Substitutions in an antibody Fv against a helix-turn-helix protein

An arginine at the end of a target helix, enclosed by aromatic and acidic side chains of the antibody, marks this site on a helix-turn-helix domain-containing protein from Enterobacterales. All structures and outcomes here are computed rather than measured, and real binding may differ.

Target sequence: MVNNRSFVERFSIKINDIRVEKNLTIEQLADLASVHRTTIGLIIRNERSPSLQMAKQITDALGIHLSEIIAQIEVEIEIDKGID

Starting Fv: VH: EVQLQQSGAELVKPGASVKLSCTASGFPLIYYFSHWVKQRPEKGLEWIGRIYPEDDDTKYDPKFQDKATITADTSSNTAYLQLSSLTSEDTAVYYCAGSYYSGMKYWGQGTTLTVSS VL: DIQMTQSPASLSASVGETVTITCRASGNIEYKLAWYQQKQGKSPQLLVYNANNLADGVPSRFSGSGSGTQYSLKINSLQPEDFGSYYCQHYLKGYGTFGGGTKLEIK

Folding the sequences together gives this model.
């Protein structure tokens, strides 16, 4: 079975899962990332795709390397391609 | 484990307002989309709107924008649908449903609203 | 906003047959499409999400497909419990618009 979740949707899910685990509000993440609160809301709801720079700001604010998030998403995509 | 429990049936007069409730158990409502769906007898499903409770973000189908108000109380893990200026066309079953980056996986049992003089 | 056109509105079929129900979106919905089954007097139940992912507990005789603006639900080897109403729904950008529904009746 192939999961059709896009790269950007997977990014939104991972960012939001980390934010919730760290007990950060949308406002707190926005402050830490220097991104408007409304934009963080749109990104976590998967209603806007972040730019590369914005994705880096968000992952830095969460204390995780953007490269680690990207690698996790790429592994998920490979696994989903191989699941039948 | 995960349940959405809706408030009981309502019988109301035209022109009144009503507030229906939907209480989640087994998950924190704050992080999920809470949807409301209308179904008139022998009719299809109509999406009314939804709320993302953490940032109080709401979206409505244009048909319901002047009829419905969706709110949530994260401390009681409950979503609400308020319907105003009731008419016989508002007679229906109203469902709440929850989603998280997927379709509406969780559904309440429905609340029957009857608007009659 | 994006509208969903579902066809057919009704369908008669016999147990053991294969049926296909379609939905067309008025714009690209990026695989953000779900299918629901509703039995008489019951709440809807999720069958498929993201166009082709079966929800937990859904028999493998159900399958979803499609991309862009056109999507389908296929039911192989119909069983007596499969008769009822079916709805597609898009959820692009936090919306939740349903198609008009398909009533699947026993022939």

Numbering is sequential along each chain. The arginine, target Arg45, initially lies against heavy-chain Phe33 and Tyr52 and pairs with heavy-chain Asp55 and Asp57, while the light chain meets the target's N-terminus. Each candidate is built on and compared with the reference, the best design so far.

(1) Heavy-chain Tyr101Gln is combined with light-chain Ala55Glu. The tyrosine, in CDR-H3, rests on target Ile13 and hydrogen-bonds with Arg5, Asn16 and the Ile44 backbone; the alanine makes no lasting contact. Together, the substitutions make predicted binding worse. No reliable pose emerges, so losing the ring is only a possible cause.

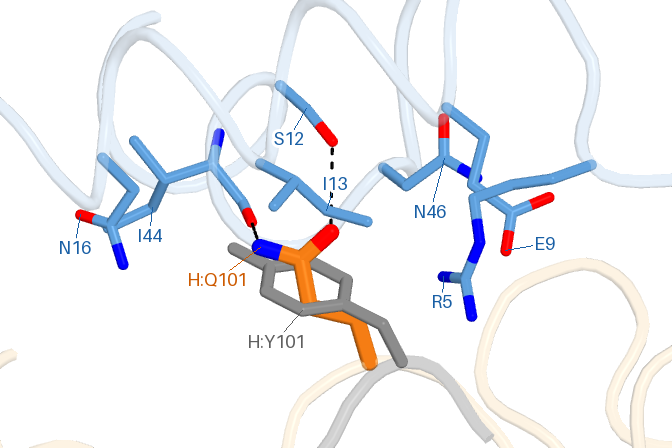
Heavy-chain Tyr101Gln, with the old side chain gray, the new orange, and target residues including Ile13 and Asn16 blue. The close-ups each come from a single predicted structure, whose polar contacts are dashed; only those that persist from model to model count as bonds in the text.

(2) Light-chain Tyr31Phe and Lys93Asn alter a CDR-L1 ring lying against target Asn4 and a CDR-L3 lysine grazing target Glu47. Swapped into the reference, they boost predicted binding, and both are carried forward. Both contacts persist, and heavy-chain Tyr101 gains packing against target Ile44. These small differences do not reveal which substitution helps.

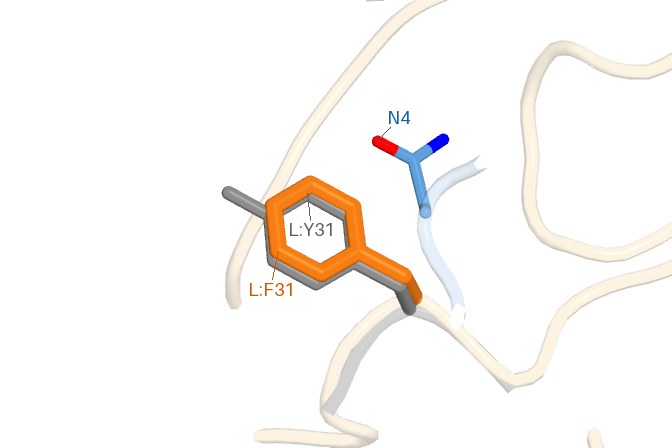
Light-chain Tyr31Phe beside target Asn4.

(3) Light-chain Phe31Asn replaces the ring on target Asn4 with a small amide. In this binder, it reduces modelled binding. The complex cannot be placed with confidence, possibly because the ring's broad surface is missing.

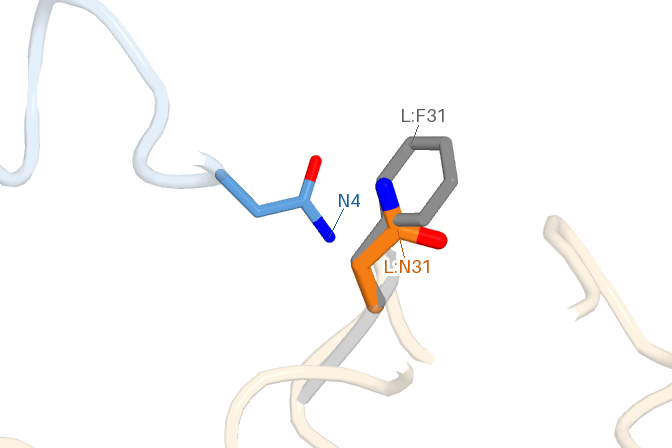
Light-chain Phe31Asn beside target Asn4.

(4) Light-chain Phe31Ser exchanges the same ring on target Asn4 for a short hydroxyl side chain. The predicted consequence is that binding worsens. Serine hydrogen-bonds to Asn4, which apparently does not make up for aromatic packing.

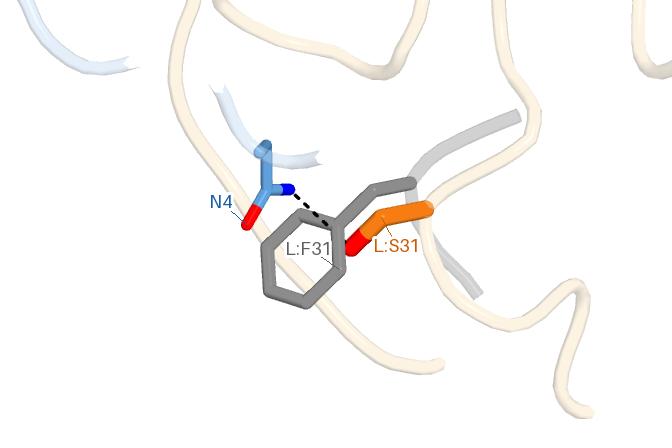
Light-chain Phe31Ser beside target Asn4.

(5) Heavy-chain Asp57Thr and Tyr101Asp change a CDR-H2 partner of target Arg45 and the ring on target Ile13 and Ile44. With both in place, the Fv is expected to bind far worse. Its pose is uncertain; a lost salt bridge and a charge beside hydrophobic residues could each contribute.

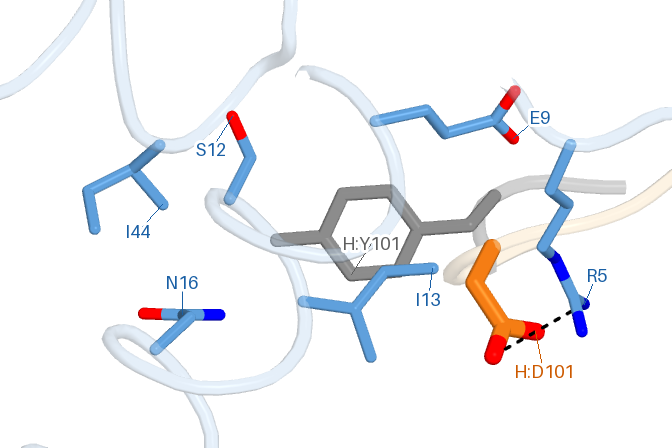
Heavy-chain Tyr101Asp near target Ile13, Asn16 and Ile44.

(6) Heavy-chain Tyr31Trp enlarges the CDR-H1 ring on target Val20, and light-chain Asn50Asp alters a CDR-L2 residue whose backbone hydrogen-bonds to target Asn4. The pair leaves predicted binding about the same and is not kept. Both contacts survive, and the aspartate adds packing with target Val2 and a salt bridge to Arg5. Repulsion from nearby target Glu9 may offset these gains.

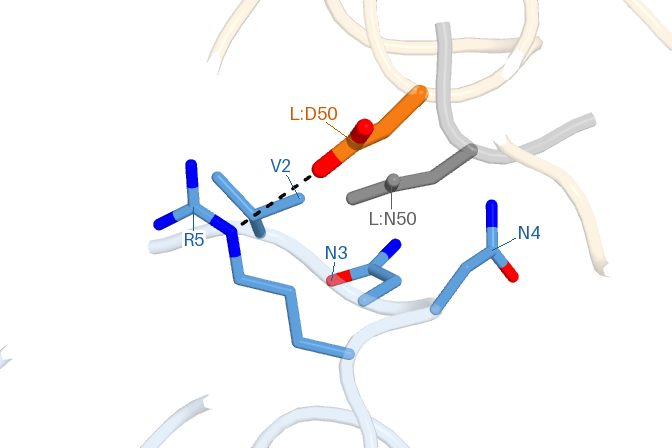
Light-chain Asn50Asp with target Val2, Asn4 and Arg5.

(7) Heavy-chain Glu54Phe replaces a CDR-H2 acid that pairs with target Arg19 and touches Ile26, while light-chain Phe31Asn removes the ring on target Asn4. Introduced into the reference, they greatly impair computed binding. No dependable pose results. The drop exceeds that of Phe31Asn alone, suggesting an added cost from replacing the acid.

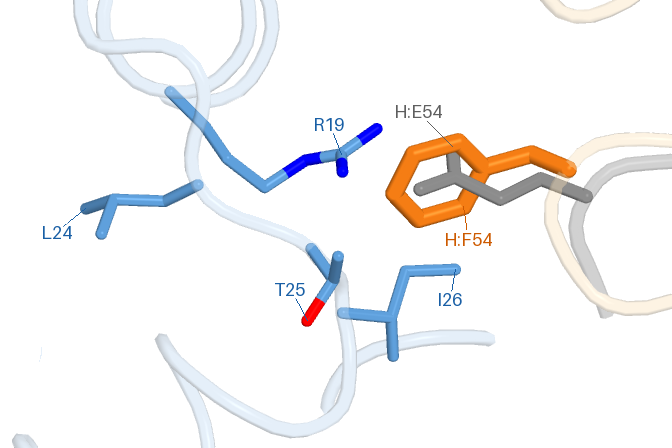
Heavy-chain Glu54Phe, overlaid on the reference pose, near target Arg19 and Ile26.

(8) Heavy-chain Glu54Asp shortens that acid, beside target Arg19 and Ile26, by one methylene. In this binder, it greatly boosts predicted binding, and the candidate becomes the reference. Aspartate keeps both contacts, touches target Thr25 and hydrogen-bonds to the Ile26 backbone. Heavy-chain Tyr31 now reaches target Arg19 and the Leu24 backbone, and heavy-chain Tyr52 hydrogen-bonds to Arg19, although it and heavy-chain Tyr101 lose packing with target Ile44. The shorter side chain probably lets the loops settle closer while preserving the charge pair.

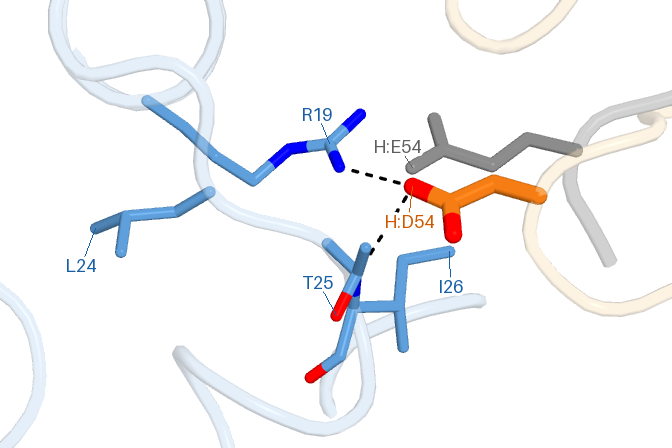
Heavy-chain Glu54Asp with target Arg19, Leu24, Thr25 and Ile26.

(9) Heavy-chain Ser102Asp accompanies light-chain Asn50Gly. The serine, in CDR-H3, hydrogen-bonds to target Arg5; the asparagine now lies against that arginine and hydrogen-bonds to target Asn3. Modelled binding improves, and both substitutions are retained. Aspartate forms a salt bridge with Arg5, glycine only brushes target Asn4, and heavy-chain Tyr101 loses its backbone hydrogen bond to Arg5. Charge pairing, extra room or both may be responsible.

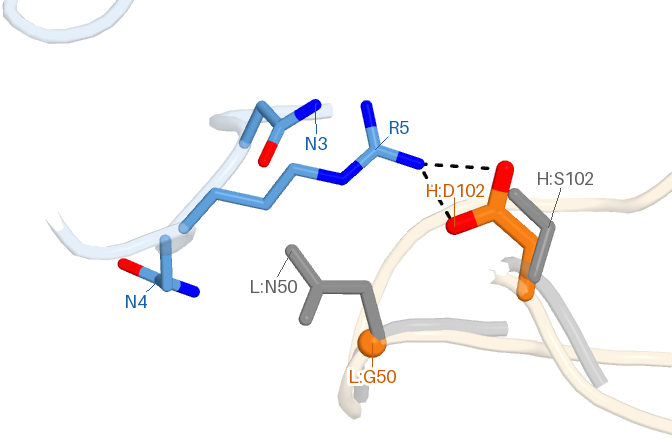
Heavy-chain Ser102Asp and light-chain Asn50Gly with target Asn3, Asn4 and Arg5.

(10) Heavy-chain Asp55Phe replaces a CDR-H2 acid that touches target Ile26 and pairs with Arg45. With it in place, the Fv is expected to bind far worse. The ring contacts target Ile26, Arg37 and Thr38, but the salt bridge disappears, as do hydrogen bonds from heavy-chain Tyr31 to target Leu24 and from light-chain Lys32 to target Asn46. Added packing seems a poor exchange for these polar contacts.

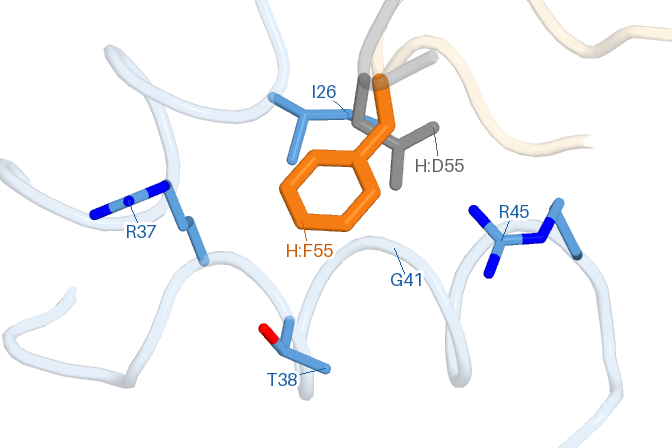
Heavy-chain Asp55Phe among target Ile26, Arg37, Thr38 and Arg45.

(11) Heavy-chain Asp57Tyr and Tyr101Gly alter an acid paired with target Arg45 and the ring now covering target Ser12, Ile13 and Asn16. They make predicted binding far worse. The pose is unresolved, and lost charge, lost packing or a more flexible loop could be responsible.

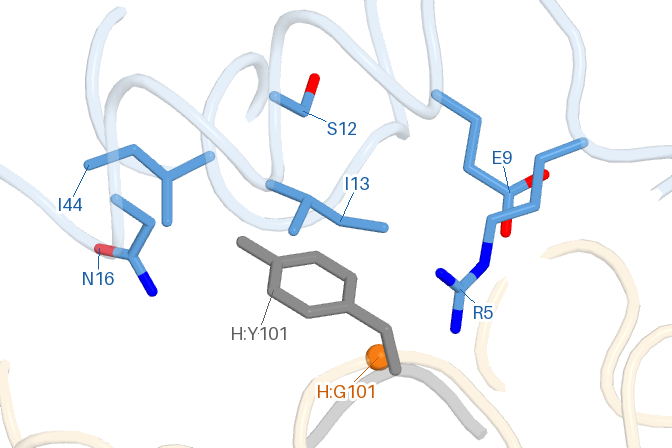
Heavy-chain Tyr101Gly near target Ser12, Ile13 and Asn16.

(12) Heavy-chain Arg50Lys changes a CDR-H2 residue paired with target Glu47 and close to Arg45; light-chain Phe31Thr changes the ring on target Asn4. Swapped into the reference, they severely impair modelled binding. Threonine still touches Asn4, but lysine finds no stable partner, perhaps for lack of reach. Light-chain Lys32 loses its hydrogen bond to target Asn46, while heavy-chain Tyr100 gains one to the target Asp17 backbone. Either substitution could account for the drop.

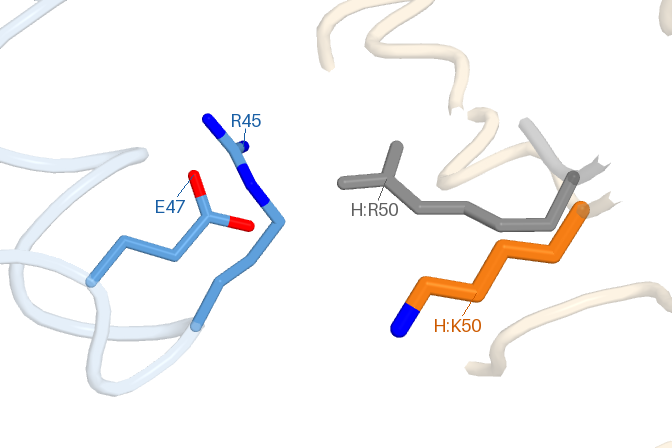
Heavy-chain Arg50Lys with target Arg45 and Glu47.

(13) Heavy-chain Tyr52Glu replaces a CDR-H2 tyrosine that hydrogen-bonds to target Arg19 and lies against Ile26 and Arg45. In this binder, it sharply reduces predicted binding. No trustworthy pose is obtained. Despite the neighbouring arginines, this position probably needs a ring, and another acid may repel the loop's aspartates.

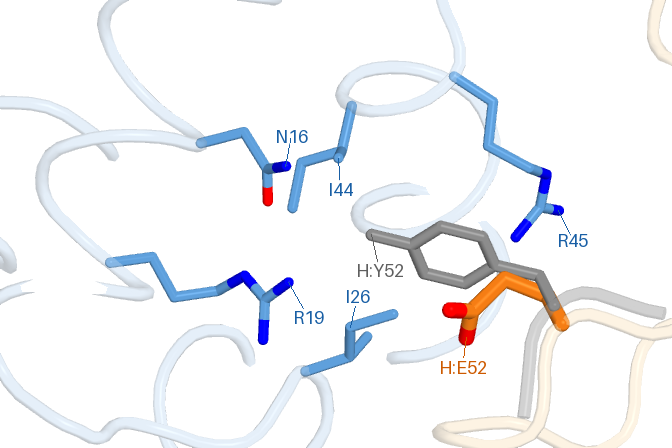
Heavy-chain Tyr52Glu near target Arg19, Ile26 and Arg45.

(14) Heavy-chain Asp55Gln neutralises the acid contacting target Ile26 and Arg45, and light-chain Asn53Ile alters a CDR-L2 residue skimming target Met1 to Asn3. Computed binding worsens greatly. The new contacts are uncertain; a lost salt bridge would agree with candidate 10, although the two substitutions are not separated.

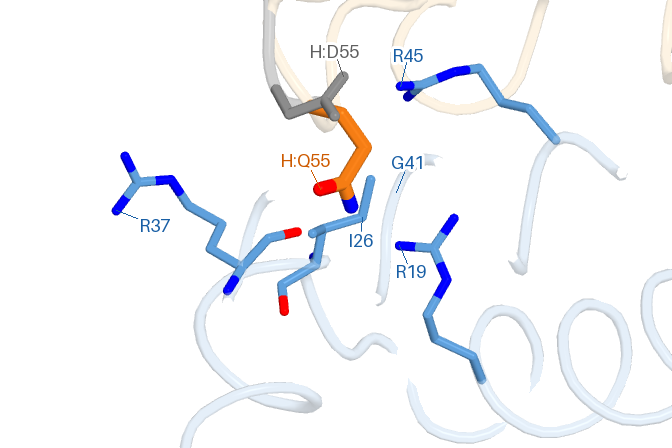
Heavy-chain Asp55Gln, overlaid on the reference pose, near target Ile26 and Arg45.

(15) Heavy-chain Lys59Pro and light-chain Lys32Thr replace, respectively, a CDR-H2 lysine now only grazing target Glu47 and a CDR-L1 lysine hydrogen-bonded to target Asn46. With both in place, the Fv is expected to bind far worse. Without a reliable pose, backbone strain from proline and loss of the hydrogen bond both remain plausible causes.

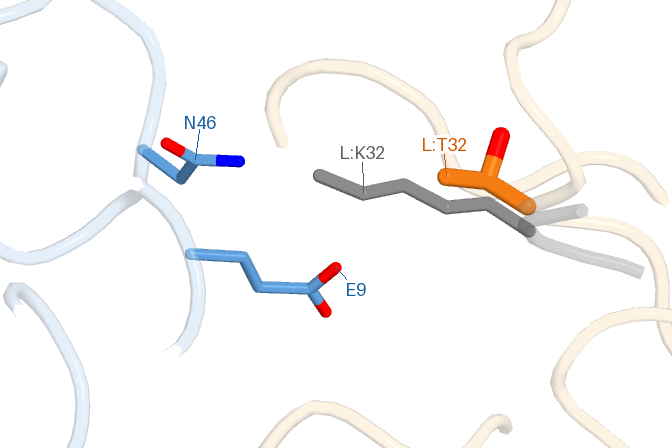
Light-chain Lys32Thr near target Glu9 and Asn46.

The best design is candidate 9, which carries heavy-chain Glu54Asp and Ser102Asp with light-chain Tyr31Phe, Asn50Gly and Lys93Asn. Its interface is modelled with confidence, and its predicted binding is far better than that of the starting Fv.

Final Fv: VH: EVQLQQSGAELVKPGASVKLSCTASGFPLIYYFSHWVKQRPEKGLEWIGRIYPDDDDTKYDPKFQDKATITADTSSNTAYLQLSSLTSEDTAVYYCAGSYYDGMKYWGQGTTLTVSS VL: DIQMTQSPASLSASVGETVTITCRASGNIEFKLAWYQQKQGKSPQLLVYGANNLADGVPSRFSGSGSGTQYSLKINSLQPEDFGSYYCQHYLNGYGTFGGGTKLEIK

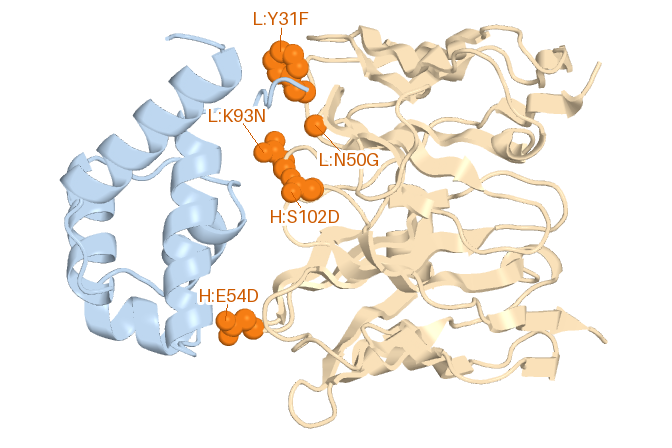
The final complex, with the target pale blue, the Fv pale orange and side chains differing from the start as orange spheres.

Overall, the predictions favor short acids facing the target's arginines: heavy-chain Asp54 at Arg19, Asp55 at Arg45 and, on evidence from paired substitutions only, Asp57 at Arg45 and Asp102 at Arg5. They also favor aromatic rings at heavy-chain 52, against target Ile26 and Arg45, at light-chain 31, against target Asn4, and probably at heavy-chain 101, along target Ile13 and Asn16. Heavy-chain Arg50 and light-chain Lys32 appear worth keeping for target Glu47 and Asn46, although neither is tested alone. The changes to avoid are trading these acids for bulky or neutral side chains and trading these rings for small polar or charged ones.